The target is a bacterial protein containing a 2Fe-2S ferredoxin-type domain. Its binding site combines cysteine-containing loops with a helical stretch of hydrophobic and acidic residues, and the binder is a nanobody.

Target sequence: MNKRQISFTDDKYEPVELPDEACLSEHLTVQNSPILFGCRIGICGTCLVEVVSEKDPLTERTENEKEFLDALLPDRKECRLACQVNINTDIKLKKIEL

Starting nanobody: QVQLVESGGGLVQAGGSLRLSCAASESISNMYSMGWFRQAPGPEREFVATIIIRNGRTYYRNSVKGRFTISRDNAKNTVYLQMNNMKPEDTAVYYCAAVGRNRYRPGELIGYWGQGTQVTVSS

Computed backbone of the complex, before any changes:
């Protein structure tokens, strides 16, 4: 089984290992990550992150996620709503505060 | 700087209804979405409902679907939460929230929170 590493620019949080295809919102908590989750359907922006690095391309943005990001951050291709990400590669994330 | 002010909280008996209002100090047409979160004793605010301002689409936490309705009045710069058939577990401080473009820093988002309004449902 492939394991994926999720690391954070916030030094308070150690990297987290998750199984391939794991949904970030089901595994990242206030104890292990700086990322907060709200609606979990890609509409509120609570889980907004910048992908600082990725080993391989991440999965495509979901429909709600595209709508949100195209409306609000059309030039920031590196941004994702973490609740819409099922992990397929190693990544490093920066929490974006609203 | 946008301010969000909640009103309409209070005490209600189980099965009763309340209507919360969230008045914005500027036009809500500039927001992407507005909605409601709530916080009972504990560490986290939980999502309740949101409305996408541009098209009026609404989204709800499963436990409130069919009982709560979010709506907006763009002319009054106000978002409402109609809460029907209320239960003791709905007791919380309800916060209005909004997200939109940062008009002073293009390419950035900005989020707003209100101060909260207490809702208490007695059994």
């Amino acid at each position: 089984m492939n394991k994926r590493q999720i690391s954070f620019t916030d030094d308070k949080y150690e990297p987290v290992e998750l199984p391939d295809e794991a949904c970030l919102s089901e595994h990242l908590t206030v104890q292990n990550s700086p990322i907060l989750f709200g609606c979990r359907i890609g509409i509120c922006g609570t889980c907004l992150v910048e992908v600082v690095s990725e080993k391989d391309p991440l999965t495509e943005r979901t429909e709600n996620e595209k709508e949100f990001l195209d409306a609000l951050l059309p030039d920031r291709k590196e941004c994702r709503l973490a609740c819409q990400v099922n992990i397929n590669t190693d990544i490093k994330l920066k929490k974006i505060e609203l | 700087q946008v301010q969000l002010v909640e009103s309409g909280g209070g005490l209600v008996q189980a099965g009763g209804s309340l209507r919360l209002s969230c008045a914005a100090s500027e036009s809500i047409s500039n927001m992407y979405s507005m909605g409601w979160f709530r916080q009972a004793p504990g560490p986290e605010r939980e999502f309740v409902a949101t409305i996408i301002i541009r098209n009026g689409r609404t989204y709800y936490r499963n436990s409130v679907k069919g009982r709560f309705t979010i709506s907006r009045d763009n002319a009054k710069n106000t978002v409402y939460l109609q809460m029907n058939n209320m239960k003791p577990e709905d007791t919380a401080v309800y916060y209005c929230a909004a997200v939109g473009r940062n008009r002073y820093r293009p390419g950035e988002l900005i989020g707003y929170w209100g101060q909260g309004t207490q809702v208490t449902v007695s059994s």

The site includes target loop residues Gly38, Cys39, Ile41, Ile43 and Cys44, helical residues Glu67, Phe68, Ala71 and Leu72, and nearby Leu48, Leu73 and Leu98. Numbering runs sequentially along each chain, not by an antibody scheme.

Every structure here, and every rise, fall or lack of change in binding, is a computational estimate rather than a measurement. Each variant is made from and compared with the reference, the best design so far, which is initially the starting nanobody. Mutations are always in the binder.

## Variant 1

Problem: Tyr32 in CDR1 rests on target Phe68, Ala71 and Leu72, while Asn55 in CDR2 has no stable partner. What do Tyr32→Arg and Asn55→Lys do together?

Solution: Computed binding goes down sharply, and no reliable pose emerges. A charge probably suits this hydrophobic patch poorly, though the two effects cannot be separated.

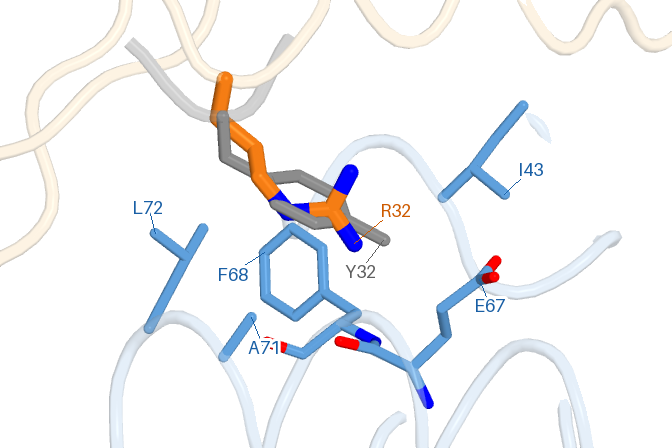
Tyr32→Arg is shown with the old side chain gray, the new one orange, and target residues including Phe68, Ala71 and Leu72 blue. Each close-up shows one of several predicted models, with close polar atoms joined by dashes; the text follows the consensus of the predictions, so the two can differ.

## Variant 2

Problem: What happens when Tyr32→Lys alone replaces the ring lying on target Phe68, Ala71 and Leu72?

Solution: The variant scores far below the reference and cannot be placed with confidence. A flexible, charged chain likely makes a poor substitute for the broad aromatic surface.

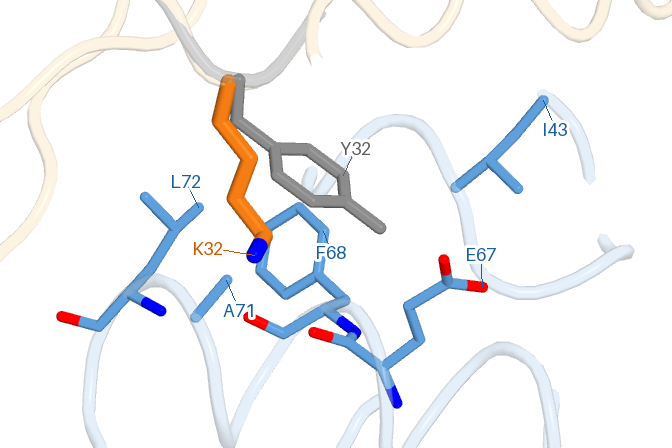
Tyr32→Lys is overlaid on the reference pose beside target Phe68, Ala71 and Leu72.

## Variant 3

Problem: Tyr32→Leu offers the same target patch an aliphatic side chain. How does it fare?

Solution: It is computed to be strongly unfavorable, leaving the pose uncertain. Hydrophobicity alone seems insufficient here, so tyrosine's reach or flat shape may matter.

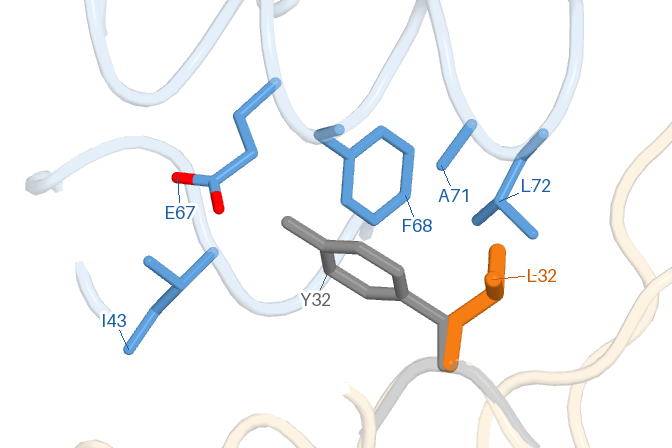
Tyr32→Leu is overlaid on the reference pose near target Phe68, Ala71 and Leu72.

## Variant 4

Problem: Tyr59 in CDR2 covers target Ile41 and Ile43, and Gly111 in CDR3 grazes target Leu98. What follows from Tyr59→Glu with Gly111→Val?

Solution: Computed binding goes down. Glu59 still meets both isoleucines and Val111 contacts Leu98, while binder Tyr32 reaches target Glu67 and binder Arg57 hydrogen-bonds to target Asn64. The cost of a carboxylate against hydrophobic residues may outweigh these additions, but neither mutation is tested alone.

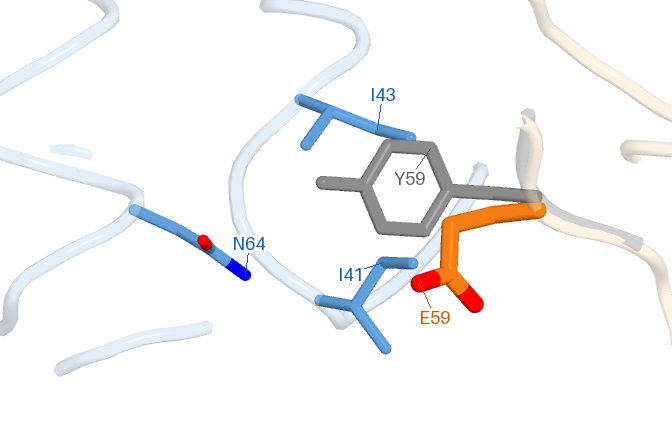
Tyr59→Glu appears with target Ile41, Ile43 and Asn64.

## Variant 5

Problem: Leu109 in CDR3 nestles among target Leu48, Phe68, Leu72, Leu73 and Leu98. What does Leu109→Tyr do?

Solution: This variant scores far below the reference, with no dependable pose. The hydrophobic hollow probably has trouble accommodating a rigid ring tipped with a hydroxyl.

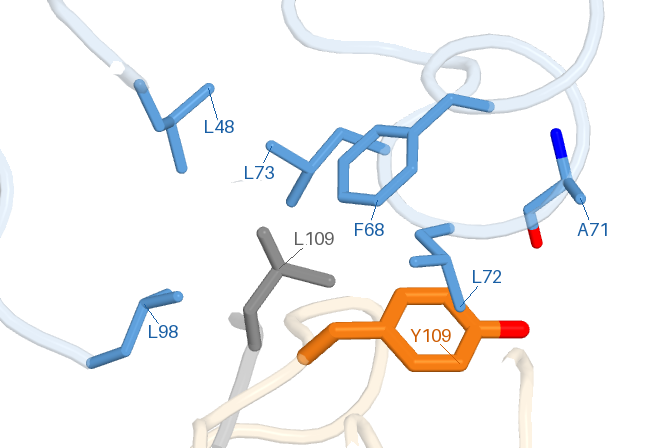
Leu109→Tyr is overlaid on the reference pose among target Leu48, Phe68, Leu72, Leu73 and Leu98.

## Variant 6

Problem: Ser33 in CDR1 only brushes target Ile43. What is the effect of Ser33→Gly?

Solution: Computed binding is essentially unchanged, and the reference stays. Gly33 has no persistent contact, suggesting that the serine side chain contributes little.

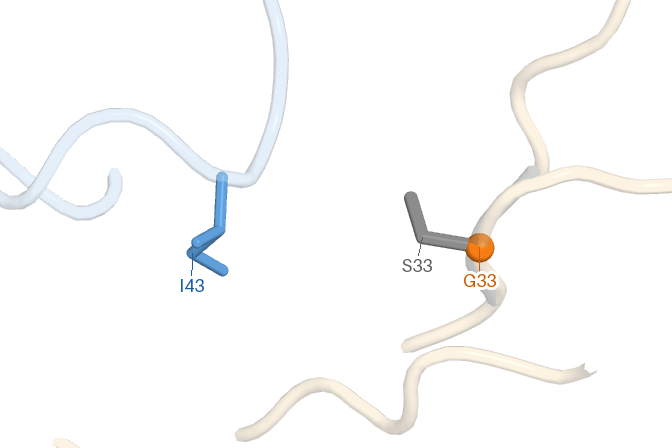
Ser33→Gly is shown beside target Ile43.

## Variant 7

Problem: Val99 in CDR3 leans on target Phe68. How does Val99→Phe compare?

Solution: The mutation is computed to be unfavorable. Phe99 contacts target Leu98 instead, and the salt bridge from binder Arg57 to target Glu67 disappears. The ring may be too bulky for valine's place, disturbing the fit elsewhere.

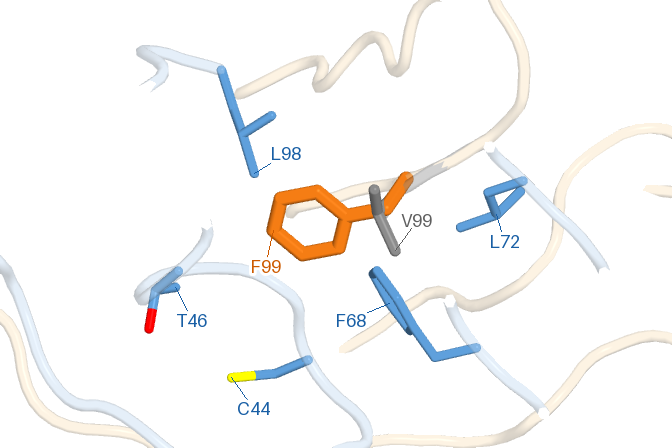
Val99→Phe appears with target Cys44, Phe68, Leu72 and Leu98.

## Variant 8

Problem: In CDR3, Val99 touches target Phe68 and Arg101 lies against target Leu72. What results from Val99→Met plus Arg101→Glu?

Solution: Computed binding goes down steeply, and no trustworthy pose is found. Reversing a charge near the acidic helix could be responsible, as could methionine's longer chain.

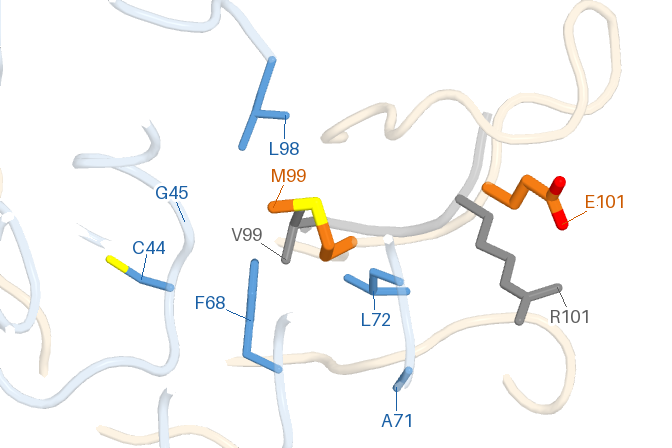
Val99→Met and Arg101→Glu are shown with target Phe68, Ala71, Leu72 and Leu98.

## Variant 9

Problem: Binder Asn55 lacks a lasting contact, whereas Leu109 fills the hollow formed by target Phe68 and its neighboring leucines. What do Asn55→Arg and Leu109→Phe do?

Solution: The pair scores below the reference. Arg55 forms a salt bridge with target Glu67 and binder Phe37 gains target Thr46, but Phe109 loses target Leu73. As with tyrosine, a ring may fit poorly at 109, although this variant does not isolate it.

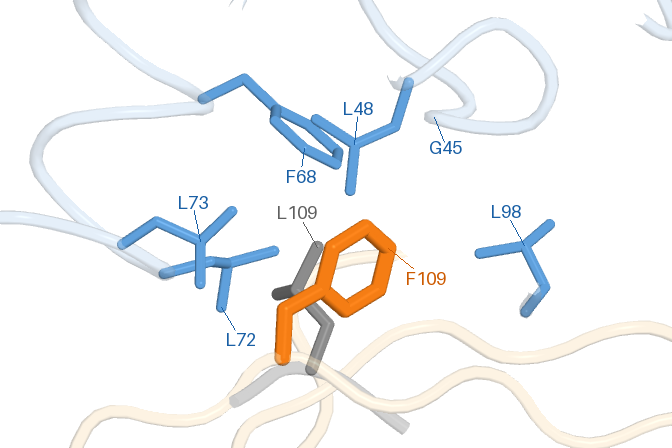
Leu109→Phe is shown among target Leu48, Phe68, Leu72, Leu73 and Leu98.

## Variant 10

Problem: Arg57 in CDR2 forms a salt bridge with target Glu67, and Gly100 in CDR3 skims target Leu72. How do Arg57→Tyr and Gly100→Ala fare?

Solution: Together they are computed to be highly unfavorable, and the pose is unresolved. Tyrosine cannot preserve the charge pair, and alanine may crowd or constrain CDR3. Either could explain the drop.

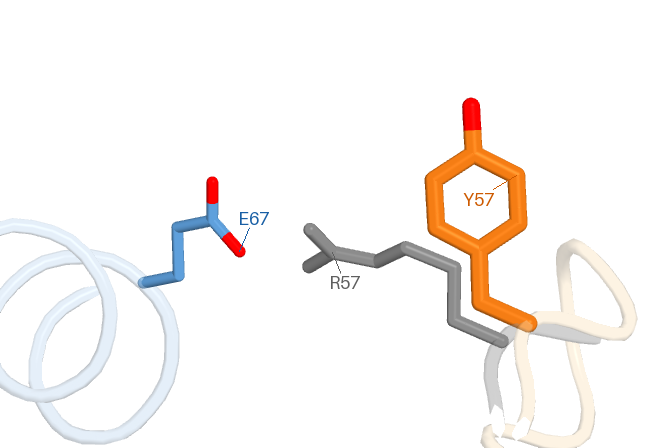
Arg57→Tyr appears beside target Glu67.

## Variant 11

Problem: Binder Tyr32 sits on target Phe68, Ala71 and Leu72, while Gly111 hardly reaches target Leu98. What happens with Tyr32→Asp and Gly111→Ser?

Solution: Computed binding goes far down, without a credible pose. Losing Tyr32 is the likelier cause, since single mutations there have the same effect.

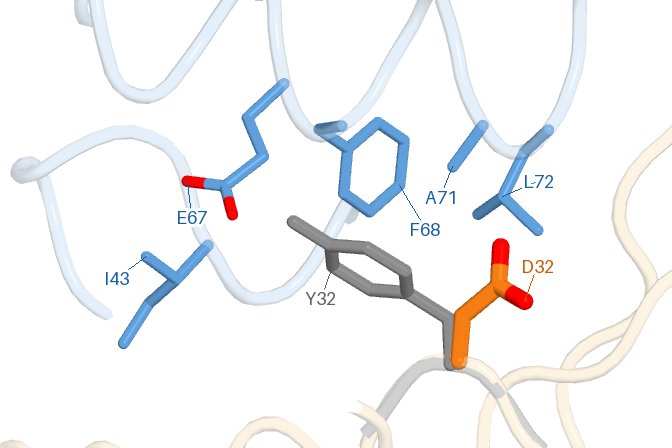
Tyr32→Asp is overlaid on the reference pose near target Glu67, Phe68, Ala71 and Leu72.

## Variant 12

Problem: Binder Asn55 makes no consistent contact with the target. What does Asn55→Asp do?

Solution: It scores far below the reference. Asp55 also lacks a stable partner, yet the binder shifts position. Direct contacts do not explain this, though longer-range repulsion from the acidic target is possible.

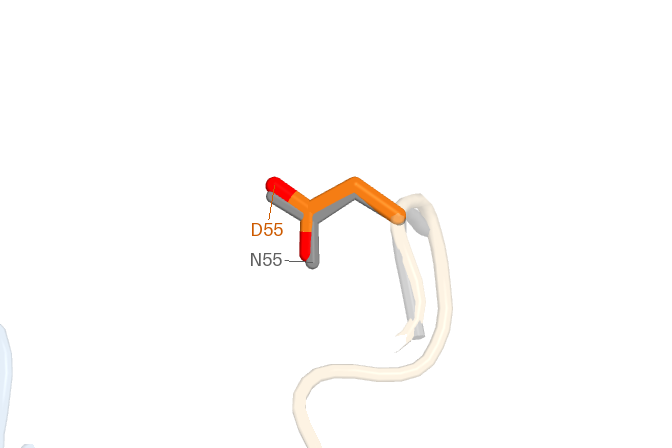
Asn55→Asp is shown with the old binder overlaid on the new pose and no target residue near enough to draw.

## Variant 13

Problem: Gly107 in CDR3 lightly touches target Leu73 and Arg76. What comes of Gly107→Gln?

Solution: The variant scores about level with the reference and is not kept. Gln107 lies against Arg76 and makes a backbone hydrogen bond to it. Binder Arg101 gains target Pro74 while binder Val99 loses target Phe68, so gains and losses may cancel.

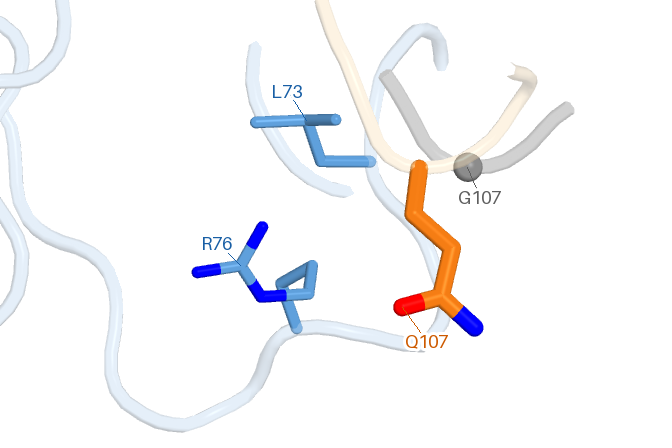
Gly107→Gln appears with target Leu73 and Arg76.

## Variant 14

Problem: Binder Val99 contacts target Phe68, and Leu109 occupies the adjoining leucine-lined hollow. What is the effect of Val99→Leu with Leu109→Ile?

Solution: Computed binding goes up, and this variant becomes the reference. Leu99 reaches target Phe68, Leu72 and Leu98, while Ile109 retains Phe68, Leu72, Leu73 and Leu98. Binder Phe47 adds target Ile43 and Cys44, and binder Gly107 gains a backbone hydrogen bond to target Arg76. Modest aliphatic reshaping appears to improve the fit, with the credit belonging to the pair.

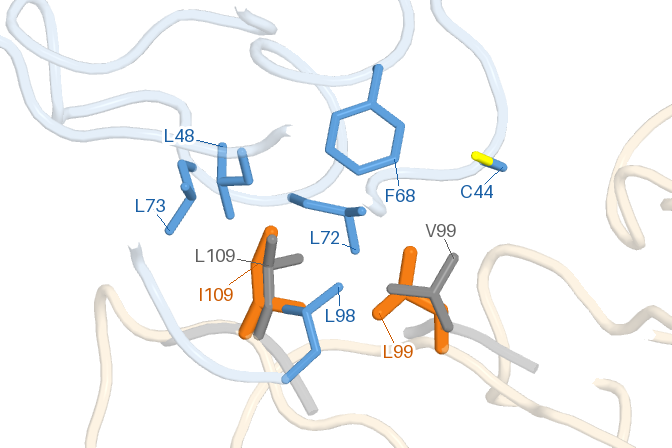
Val99→Leu and Leu109→Ile are shown with target Leu48, Phe68, Leu72, Leu73 and Leu98.

## Variant 15

Problem: With Leu99 and Ile109 in place, binder Gly111 still only grazes target Leu98. What does Gly111→Met do?

Solution: The mutation is computed to be favorable and joins the reference. Met111 settles against Leu98, while binder Leu99 gives up that contact. Methionine plausibly covers hydrophobic surface that glycine cannot.

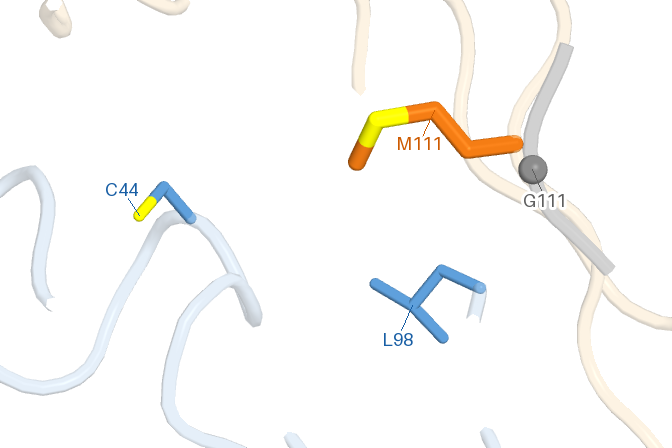
Gly111→Met appears with target Cys44 and Leu98.

## Variant 16

Problem: Binder Tyr59 rests on target Ile41 and Ile43, and Glu108 in CDR3 brushes target Leu73. How do Tyr59→Phe and Glu108→Arg compare?

Solution: Computed binding holds about steady, so the reference stands. Phe59 keeps both isoleucines and Arg108 remains peripheral. Unless the effects offset each other, neither the hydroxyl at 59 nor the charge at 108 seems important.

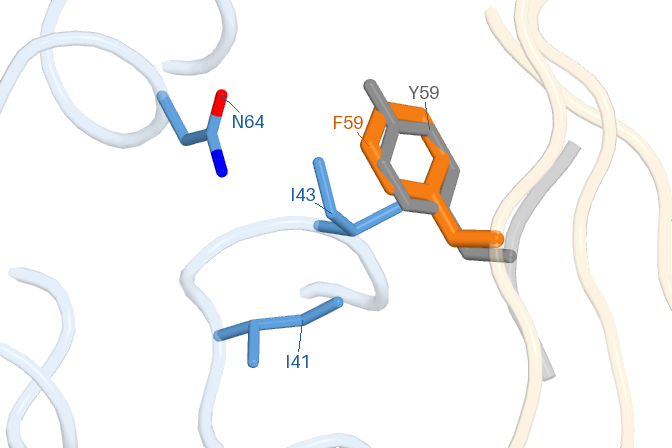
Tyr59→Phe is shown with target Ile41, Ile43 and Asn64.

## Variant 17

Problem: Binder Gly107 skims target Leu73 and Arg76, and in the current reference Ile109 contacts target Leu48, Phe68, Leu72, Leu73 and Leu98. What follows from Gly107→Leu and Ile109→Phe?

Solution: The variant scores below the reference. Phe109 retains only Leu72, which Leu107 scarcely touches. Binder Ile110 picks up target Leu98, but binder Phe47 and Arg101 lose target Cys44 and Leu72, respectively. A ring again seems ill suited to the hollow, though Leu107 may contribute.

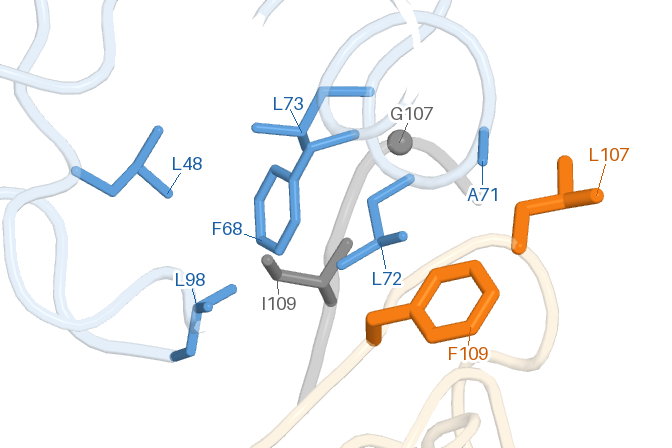
Gly107→Leu and Ile109→Phe appear with target Leu48, Phe68, Leu72, Leu73 and Leu98.

## Variant 18

Problem: Binder Tyr59 covers target Ile41 and Ile43, while Gly107 lies at the fringe of target Leu73 and Arg76. What do Tyr59→Ile and Gly107→Tyr do?

Solution: Computed binding goes down sharply. Ile59 keeps both isoleucines, Tyr107 just reaches Leu73, and binder Arg57 gains a hydrogen bond to target Asn64. These contacts do not account for the drop, which might reflect the lost ring at 59 or strain at 107.

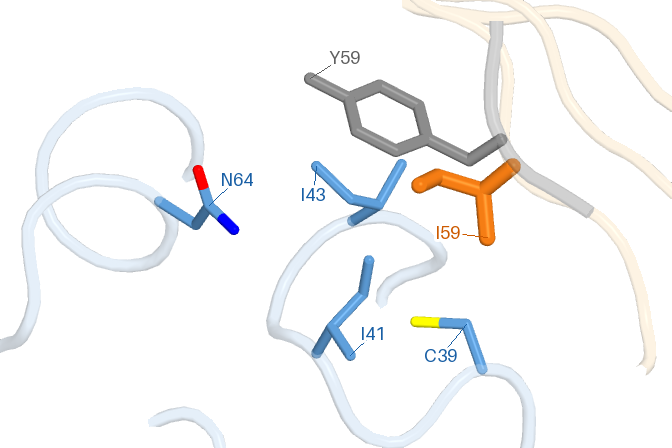
Tyr59→Ile is shown with target Cys39, Ile41, Ile43 and Asn64.

## The resulting design

The best design is variant 15, which carries Val99→Leu, Leu109→Ile and Gly111→Met and scores far above the starting nanobody, with a confidently predicted interface.

Final sequence: QVQLVESGGGLVQAGGSLRLSCAASESISNMYSMGWFRQAPGPEREFVATIIIRNGRTYYRNSVKGRFTISRDNAKNTVYLQMNNMKPEDTAVYYCAALGRNRYRPGEIIMYWGQGTQVTVSS

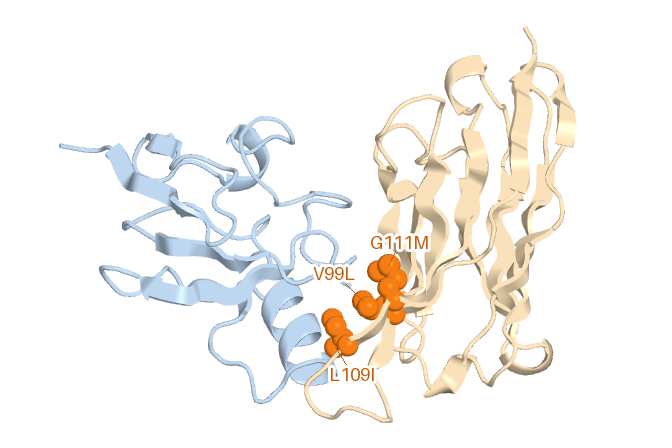
The final complex is shown with the target pale blue, the binder pale orange and side chains that differ from the start as orange spheres.

## What this target wants

The predictions favor a closely fitted hydrophobic interface around target Phe68 and Leu72. Binder Tyr32 anchors one side, and no tested replacement is tolerated. In CDR3, they favor medium-sized nonpolar side chains: Leu99 paired with Ile109, and Met111 against target Leu98. Binder Arg101 borders this core, contacting target Leu72 and Pro74 and hydrogen-bonding to the Ala71 backbone.

On the loop side, binder framework residue Phe47 covers target Gly38, Cys39 and Cys44, and binder Thr50 meets target Ile43, though neither is varied. Binder position 59 appears to prefer an aromatic ring, tyrosine or phenylalanine, over target Ile41 and Ile43.

The predictions argue against replacing Tyr32, putting aromatic rings at 99 or 109, or placing aspartate at 55. Glutamate at 59 or 101 and the loss of Arg57 are also suspect, though tested only alongside other mutations. Added contacts alone do not guarantee better computed binding, which seems to depend on matching the shape and charge of each part of the site.